Interviewer: The target is a DUF6471 domain-containing protein from Caballeronia: MTDAERAWADLASRVARVALTRKDISYAALVEALATIGIAESERAIVSRVSRGTLRLSMLLQILSVGGNRLPRLWLQAFTAVDDWPSAAQAVIRAELSQRSDAVGPPIVTTKELAHRLQSFGAPVTLPTLSAHVASGTMPLALFLQCITALNSRSLDDFIDFEDLLAVAQSKK

The starting binder is a nanobody, numbered sequentially along its chain: QVQLVESGGGLVQAEGSLRLSCLVSGDILNTLIWGWYRQAPGKQREFVARIVFTDYIDYADSVRGRFTISKDNSKKTLYLQMGSLQPEDTAVYYCRLGLNPAYWGQGTQVTVSS

The predicted pose of the binder on its target:
């Protein structure tokens, strides 16, 4: 894991831990709460993913759901047509791509353009990898943080200062 | 185990009102979607109303303005207040909790006579 990859994983860990701490949710309570919505995860696996920052965006959405966290209206509107957690993550990513637009019509930022922006951050992801994550709803939270940084999105301001995201994005030198 | 039990269905005259309840048994905090669906004879199950998280409410166009969804977290109960009922509202009404995997209730029959 490169220094850049570790920095993004550390921010992902912070976002997840803030989401839990704001609702005073222990890992044991989280395991039980996730089980009530049909998500079977061991406490050890959850602690590992959160502490290492290796959780997927879909798992952050599960945490926010069981905790009753407030979400951006953009995300809530995107959820009206989803049936599962990968689809919810997909809907969030697509909503972020389209709402970064001032123009009418299709989304201004394509996955190809997003990949180009991400590559300028020095922790590059390939277009095929990015496209696969968008299509399957399997995006790691660490990669999602890079995406919203490249999109100038403030959707996660309740969980992390955007300036901290920018600092990591700009520190590749 | 999470179980959903609907109640409040029955036979009602056109223009009448009913209030459906969905009691959630088991330990559940919050979920992404709380919703009502319905299935008329010979038709596919269709969306009626939902609450996304705590504060975003959406309705099918056919019921907007006539139906009101709400929930009481302390009672673990989801409600559907149905007003201005018409014969085309006749269906089995189902409560749904969560995404796939989702929990579904057994359904409660609503019959609106002309």
């Amino acid at each position: 894991m490169t220094d850049a990859e570790r920095a993004w994983a550390d921010l992902a860990s912070r976002v997840a831990r803030v989401a839990l701490t704001r609702k005073d949710i222990s890992y044991a309570a989280l395991v039980e709460a996730l089980a009530t919505i049909g998500i079977a995860e061991s406490e050890r696996a959850i602690v590992s993913r959160v502490s290492r920052g290796t959780l997927r965006l879909s798992m952050l959405l599960q945490i926010l759901s069981v905790g009753g966290n407030r979400l951006p209206r953009l995300w809530l509107q995107a959820f009206t047509a989803v049936d599962d957690w990968p689809s919810a993550a997909q809907a969030v990513i697509r909503a972020e791509l389209s709402q970064r637009s001032d123009a009418v019509g299709p989304p201004i930022v394509t996955t190809k353009e997003l990949a180009h922006r991400l590559q300028s951050f020095g922790a590059p992801v390939t277009l095929p990898t990015l496209s696969a994550h968008v299509a399957s709803g399997t995006m790691p939270l660490a990669l999602f943080l890079q995406c919203i940084t490249a999109l100038n999105s403030r959707s996660l301001d309740d969980f992390i200062d955007f300036e901290d995201l920018l600092a990591v994005a700009q520190s590749k030198k | 185990q999470v179980q959903l039990v609907e109640s409040g269905g029955g036979l009602v005259q056109a223009e009448g009102s009913l209030r459906l309840s969905c009691l959630v048994s088991g330990d559940i905090l919050n979920t992404l979607i709380w919703g009502w669906y319905r299935q008329a004879p010979g038709k596919q199950r269709e969306f009626v109303a939902r609450i996304v998280f705590t504060d975003y409410i959406d309705y099918a166009d056919s019921v907007r303005g006539r139906f009101t969804i709400s929930k009481d977290n302390s009672k673990k109960t989801l409600y559907l207040q149905m007003g201005s009922l018409q014969p085309e509202d006749t269906a089995v009404y189902y409560c749904r909790l969560g995404l796939n995997p989702a929990y579904w209730g057994q359904g409660t029959q609503v019959t609106v006579s002309s």

How does it sit?

Designer: Every structure and binding effect here comes from computation, not experiment. CDR1 meets target A33, T36, S65 and G68, and its L32 reaches target F79 and W85. CDR2 covers the stretch around target L76 to T80. In CDR3, R96 forms a salt bridge with target D83, L99 and N100 sit alongside, and Y103 touches target T36 and I37.

Interviewer: That design is our parent. Binder L29 touches target A33, and Y56 rests on target L76 and Q77. Is L29V+Y56R predicted to be stickier?

Designer: No, less sticky. The mutant has no reliable pose, so its contacts are unknown. Losing a broad ring or shortening the leucine could each cost packing.

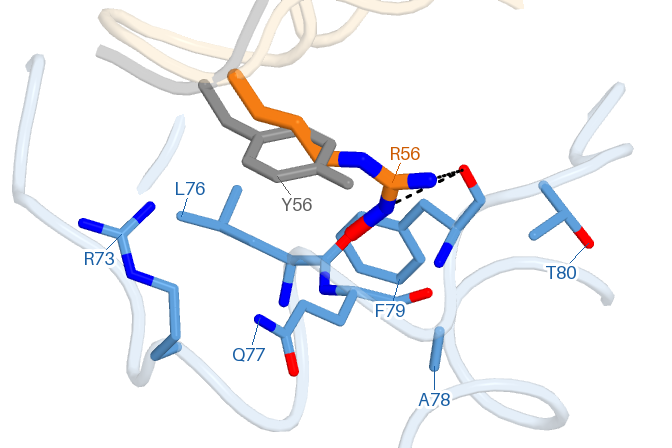
Y56R near target R73, L76 and Q77, with the old side chain gray, the new one orange and target residues blue. In every panel, a dashed line is a polar contact in that particular model; the discussion ignores those that don't recur across predictions.

Interviewer: Binder F53 contacts target L64, S65, L71, L76 and F79, while R96 pairs with target D83. F53I+R96N: predicted gain, loss, or wash?

Designer: Loss, with an uncertain placement. Asparagine cannot make a salt bridge, which may matter, but the two substitutions can't be separated.

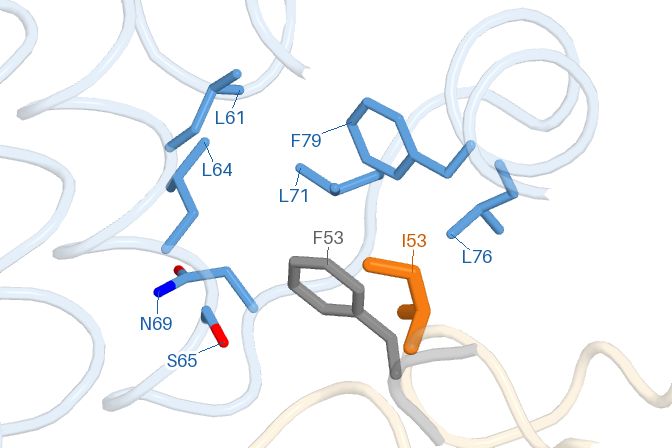
F53I near target L64, L71 and L76, with the mutant overlaid on the parent's pose.

Interviewer: Binder L29 meets target A33, and L99 lies against target D83, D84 and W85. Does L29G+L99I make the modelled association less stable?

Designer: Yes, less stable, and no clear pose emerges. Glycine removes a side chain and isoleucine branches closer to the backbone, so either might spoil the fit.

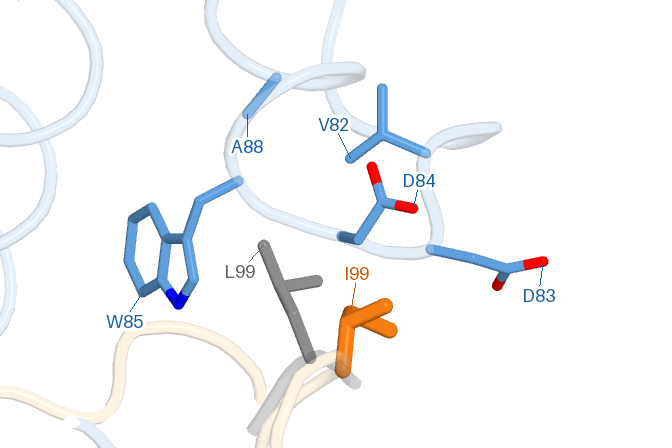
L99I near target D83, D84 and W85, with the mutant overlaid on the parent's pose.

Interviewer: With Y56T alone, replacing the ring on target L76 and Q77, is predicted binding tightened or loosened?

Designer: Loosened, by the look of it. The pose is unresolved, but threonine probably cannot cover the surface that tyrosine does.

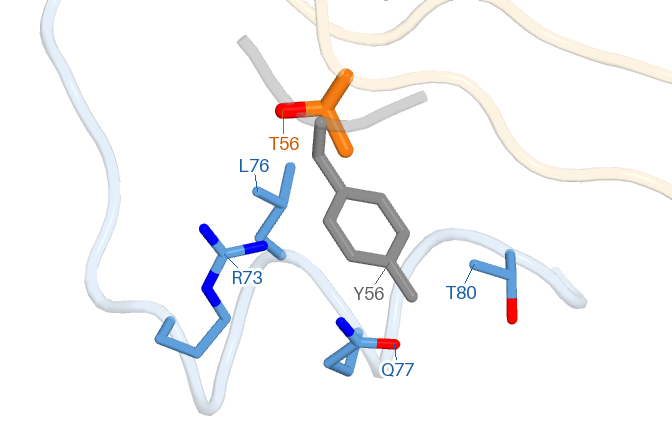
Y56T beside target R73, L76, Q77 and T80.

Interviewer: Tell me what R96S+L99V does to predicted affinity. Both binder residues touch target D83, and L99 also reaches target D84 and W85.

Designer: Lowers it. There is no dependable pose, though removing a charge and shortening a hydrophobic side chain plausibly weakens the hold on that loop.

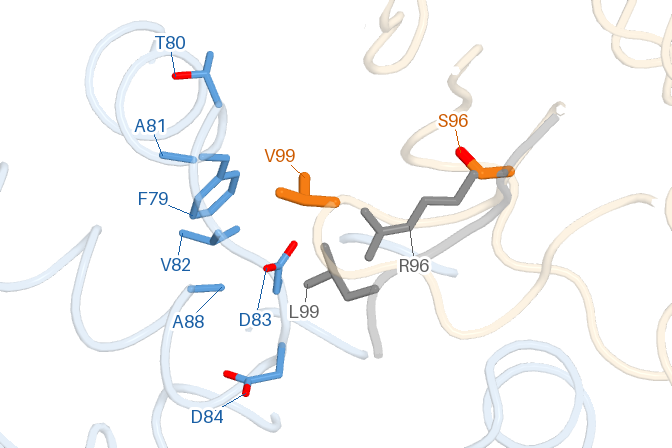
L99V and R96S near target V82, D83 and D84, with the mutant overlaid on the parent's pose.

Interviewer: Binder T54 grazes target G68, and P101 sits against target G38. Is T54H+P101M expected to outperform the parent?

Designer: No, it underperforms, and its position is uncertain. Added bulk or the loss of proline's rigidity could be responsible.

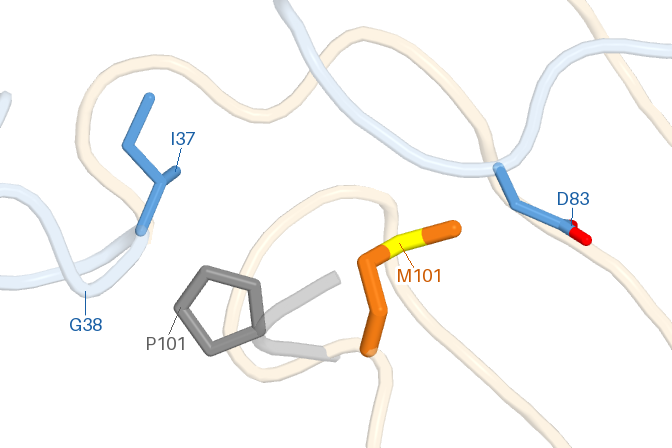
P101M near target I37, G38 and D83, with the mutant overlaid on the parent's pose.

Interviewer: Binder I57, in CDR2, has no lasting target contact. Does I57T make the binder stickier in the model?

Designer: Yes, stickier, and it becomes the parent. T57 makes no lasting contact either. Binder I28 picks up target I37 while L29 leaves target A33, which doesn't really explain the gain.

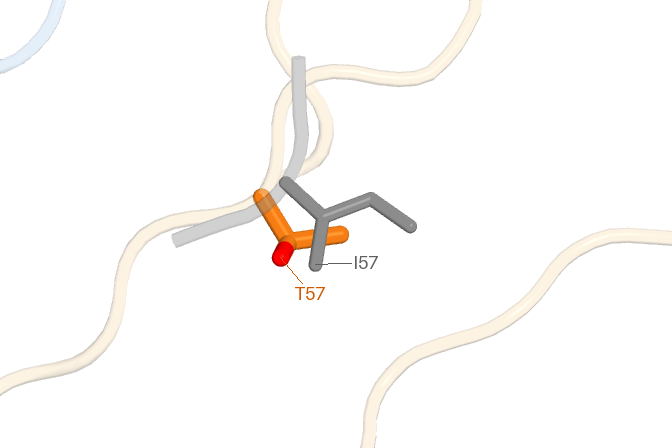
I57T, with no target residue close enough to be drawn.

Interviewer: Binder Y56 now touches target L76, Q77 and T80. Quick check on Y56V: predicted gain, loss, or wash?

Designer: A large loss, with no trustworthy pose. Valine is hydrophobic but short, which suggests greasiness alone cannot replace the ring's reach.

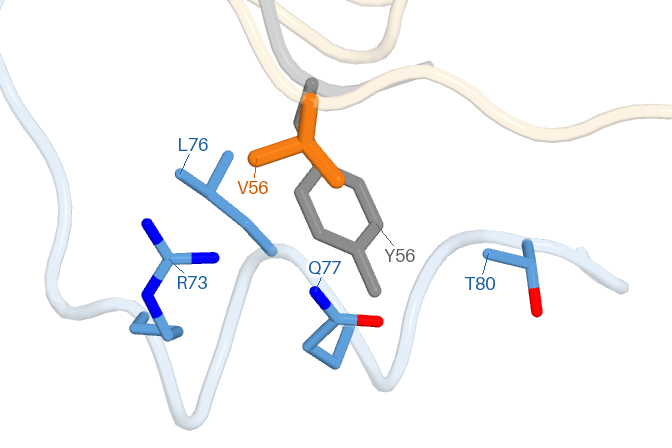
Y56V beside target R73, L76, Q77 and T80.

Interviewer: Binder R50 hydrogen-bonds to the backbone of target T80, D58 touches that residue, and L99 spans target V82 to W85. Does R50P+D58E+L99T destabilize the predicted association?

Designer: Yes, greatly, and the placement is unclear. Proline cannot donate that hydrogen bond and may distort the strand, although the other substitutions could contribute.

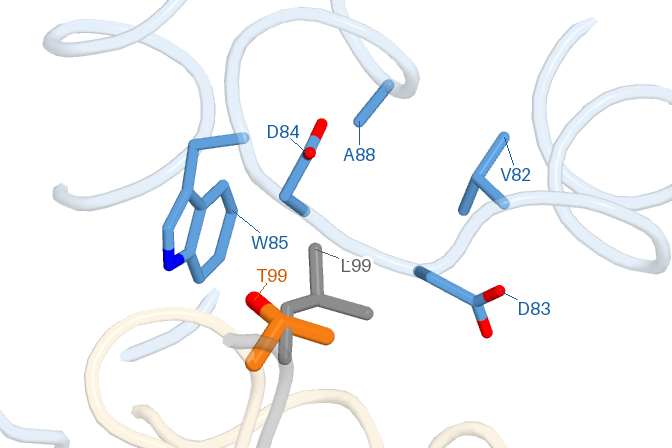
L99T near target V82 to W85, with the mutant overlaid on the parent's pose.

Interviewer: Binder I33 brushes target F79, and T54 brushes target G68. With I33P+T54A, is modelled binding tightened or loosened?

Designer: Seemingly neither, so the parent stays. P33 skims target S65, and A54 has no steady partner. Binder L29 gains target A33 and V66, and T31 bonds to that valine's backbone, but I28 loses target I37 and V52 loses target L76. These changes may cancel.

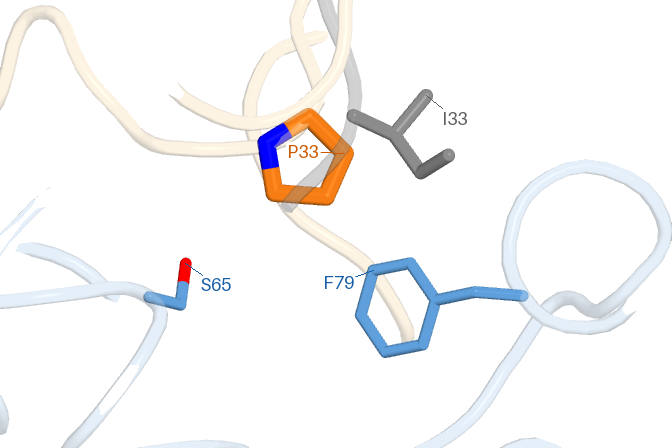
I33P beside target S65 and F79.

Interviewer: Binder F53 contacts target L64, S65, L71 and L76, T54 grazes target G68, and D58 touches target T80. What does F53G+T54E+D58G do to predicted affinity?

Designer: Raises it greatly, giving a new parent. G53 and E54 have no steady contacts, and G58 only skims target T80. However, binder L32 gains packing and a backbone-to-backbone hydrogen bond with target S65, and N30 meets target G68. Contacts from binder I28, P101 and Y103 to target I37, G38 and T36 are lost. Perhaps a trimmer CDR2 lets CDR1 settle closer, but no single substitution can take the credit.

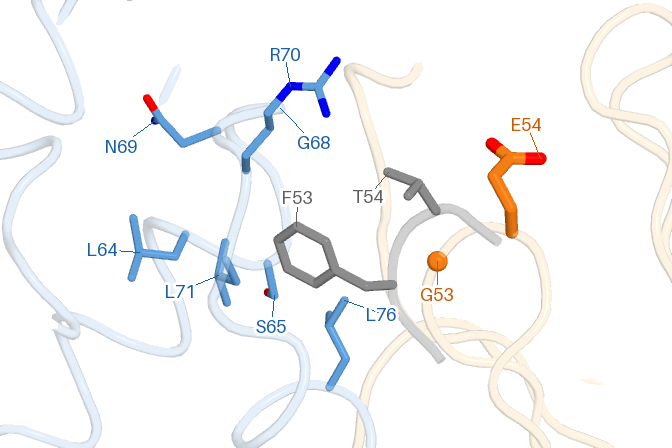
F53G and T54E near target L64, S65, G68 and L71.

Interviewer: Binder L97 brushes target T36 and I37, L99 spans target V82 to W85, and N100 makes several hydrogen bonds to target D83. Should L97V+L99T+N100F outperform the parent in the model?

Designer: No, it underperforms badly, and the pose shifts. V97 loses contact, T99 hydrogen-bonds to target S65, and F100 spreads over target F79 and V82 to W85. The bonds from position 100 to target D83 disappear, as does binder L32's backbone bond to target S65. The new packing apparently cannot repay those losses.

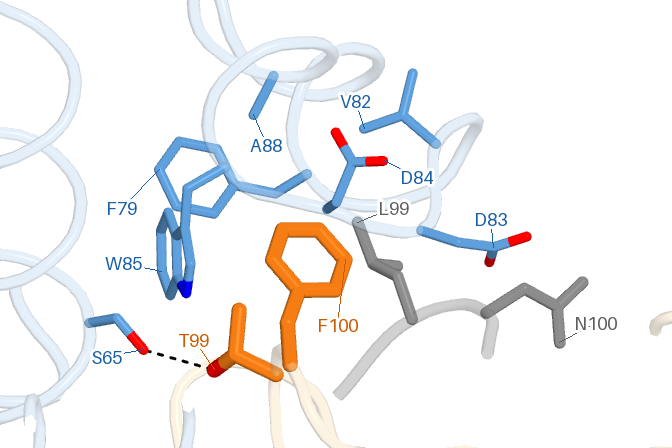
N100F and L99T near target S65, F79, D83 and W85, with the parent overlaid on the mutant's pose.

Interviewer: Binder Y56 now covers target R73, L76 and Q77, R96 pairs with target D83, and P101 touches target I39. Is Y56L+R96E+P101I predicted to be stickier?

Designer: No, far less sticky. L56 touches target L76, Q77 and T80 but misses R73, while E96 and I101 make no steady contact. Binder L32 also leaves target F79. Swapping a salt bridge for like charges is a likely contributor.

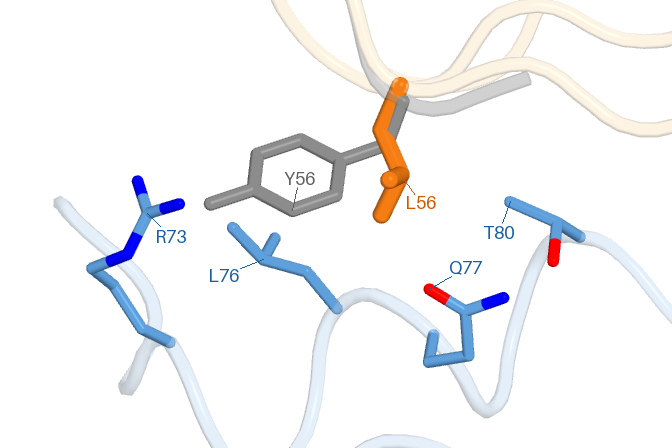
Y56L beside target R73, L76, Q77 and T80.

Interviewer: Y56K replaces that same ring over target R73, L76 and Q77. Predicted gain, loss, or wash?

Designer: Loss. K56 keeps only target L76. Binder T57 gains a hydrogen bond to target Q77, but L32 trades target L76 and F79 for L71, and V52 loses target L76. Lysine has length without breadth, and its charge may sit poorly near target R73.

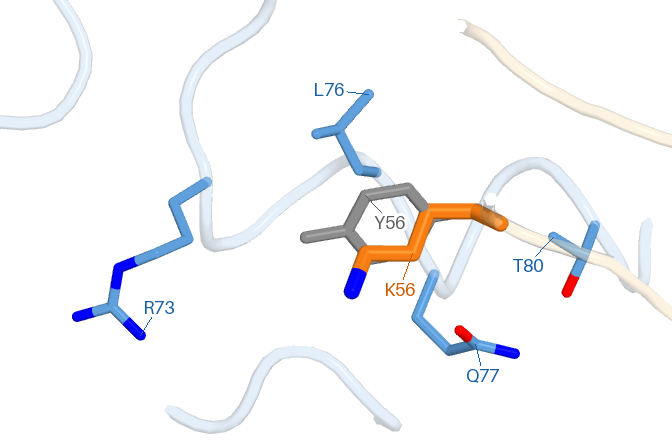
Y56K beside target R73, L76, Q77 and T80.

Interviewer: Besides Y56 on that patch, binder T57 grazes target T80, and L97 grazes target T36 and I37. Does Y56N+T57I+L97I make the computed association less stable?

Designer: Yes, less stable. N56 hydrogen-bonds to target R73 and keeps L76, I57 still grazes target T80, and I97 leans on target I37. Binder I33 loses target F79. The new bond may not compensate for the ring, though undoing I57T could also matter.

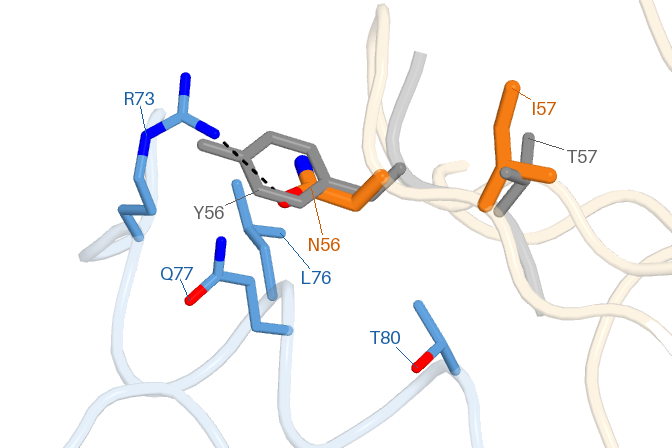
Y56N and T57I near target R73, L76, Q77 and T80.

Interviewer: With L97Y alone, where the leucine just reaches target T36 and I37, is predicted binding tightened or loosened?

Designer: Much loosened, by the look of it. Y97 contacts both residues and hydrogen-bonds to the backbone of target T36. Yet binder L32 again exchanges target L76 and F79 for L71. The larger ring may nudge the binder off that hydrophobic patch.

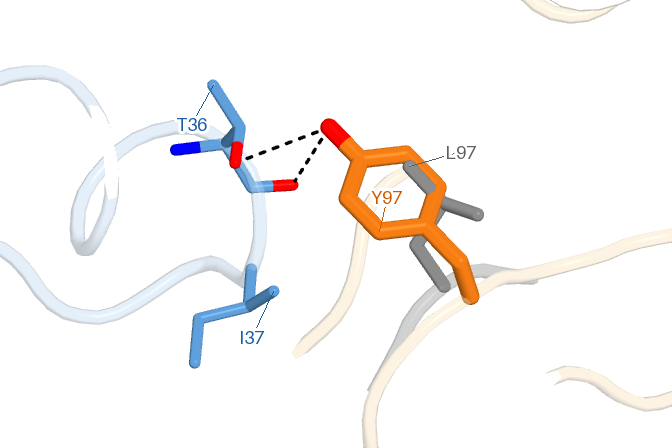
L97Y beside target T36 and I37.

Interviewer: Tell me what T57N+L97P does to predicted affinity, given T57's light touch on target T80 and L97's on target T36 and I37.

Designer: Lowers it. N57 still skims target T80, and P97 meets target I37. Binder L32 makes the same exchange, and N30 loses target G68. Since smaller residues at 97 also appear in weaker mutants, shape may matter as well as bulk.

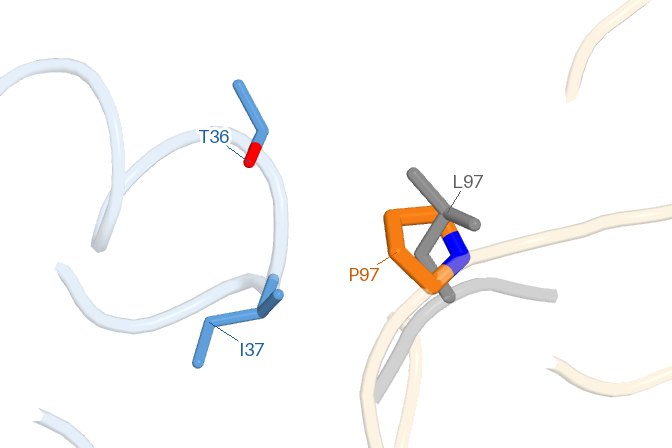
L97P beside target T36 and I37.

Interviewer: Binder T31 lightly touches target T36, I37 and S65, and A102 brushes target G38. Is T31I+A102G predicted to outperform the parent?

Designer: Yes, it outperforms and is carried forward. I31 and binder Y103 now rest on target I37, and G102 forms a backbone-to-backbone hydrogen bond with it, although N100 loses some bonding to target D83. Isoleucine suits a hydrophobic neighbor, and glycine may let the backbone approach, but their shares are unknown.

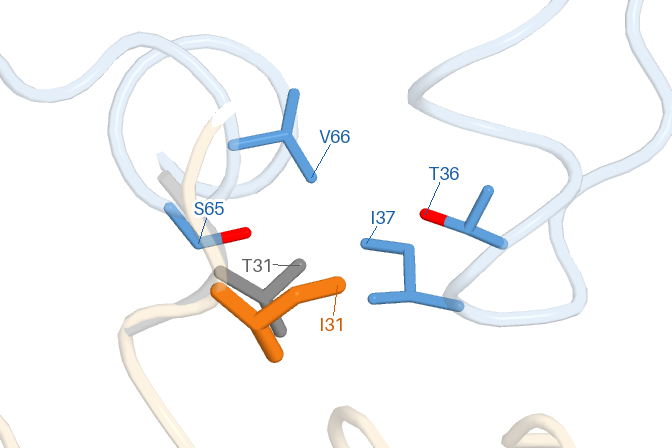
T31I near target T36, I37, S65 and V66.

Interviewer: Which design comes out best overall?

Designer: That one, carrying T31I+F53G+T54E+I57T+D58G+A102G. It is predicted to bind far better than the start, with a confidently modelled interface.

Its sequence is: QVQLVESGGGLVQAEGSLRLSCLVSGDILNILIWGWYRQAPGKQREFVARIVGEDYTGYADSVRGRFTISKDNSKKTLYLQMGSLQPEDTAVYYCRLGLNPGYWGQGTQVTVSS

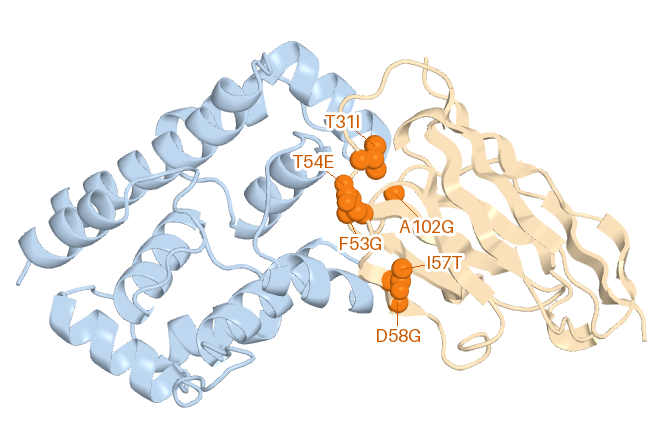
The whole final complex, with the target pale blue, the binder pale orange and side chains that differ from the start as orange spheres.

Interviewer: So what does this target want from a binder?

Designer: The predictions favor hydrophobic cover for target L76, F79 and W85, supplied by binder L32, I33, V52 and L99. They favor tyrosine at 56, across target R73, L76 and Q77, since every mutant replacing it fares worse. Target D83 takes positive and polar partners: salt bridges from binder R50 and R96, and hydrogen bonds from Y37 and the N100 backbone.

Close backbone approach also seems useful, with binder N30, L32 and G102 bonding to target V66, S65 and I37 respectively. The predictions favor hydrophobic I31 with small G102, glycines at 53 and 58 alongside E54, and threonine at 57. Only the last is supported in isolation.

They argue against tyrosine in place of L97 and, from combined substitutions only, against removing R96's positive charge or replacing L99. Above all, be wary of a new local contact that comes at the cost of binder L32's hold on target L76 and F79.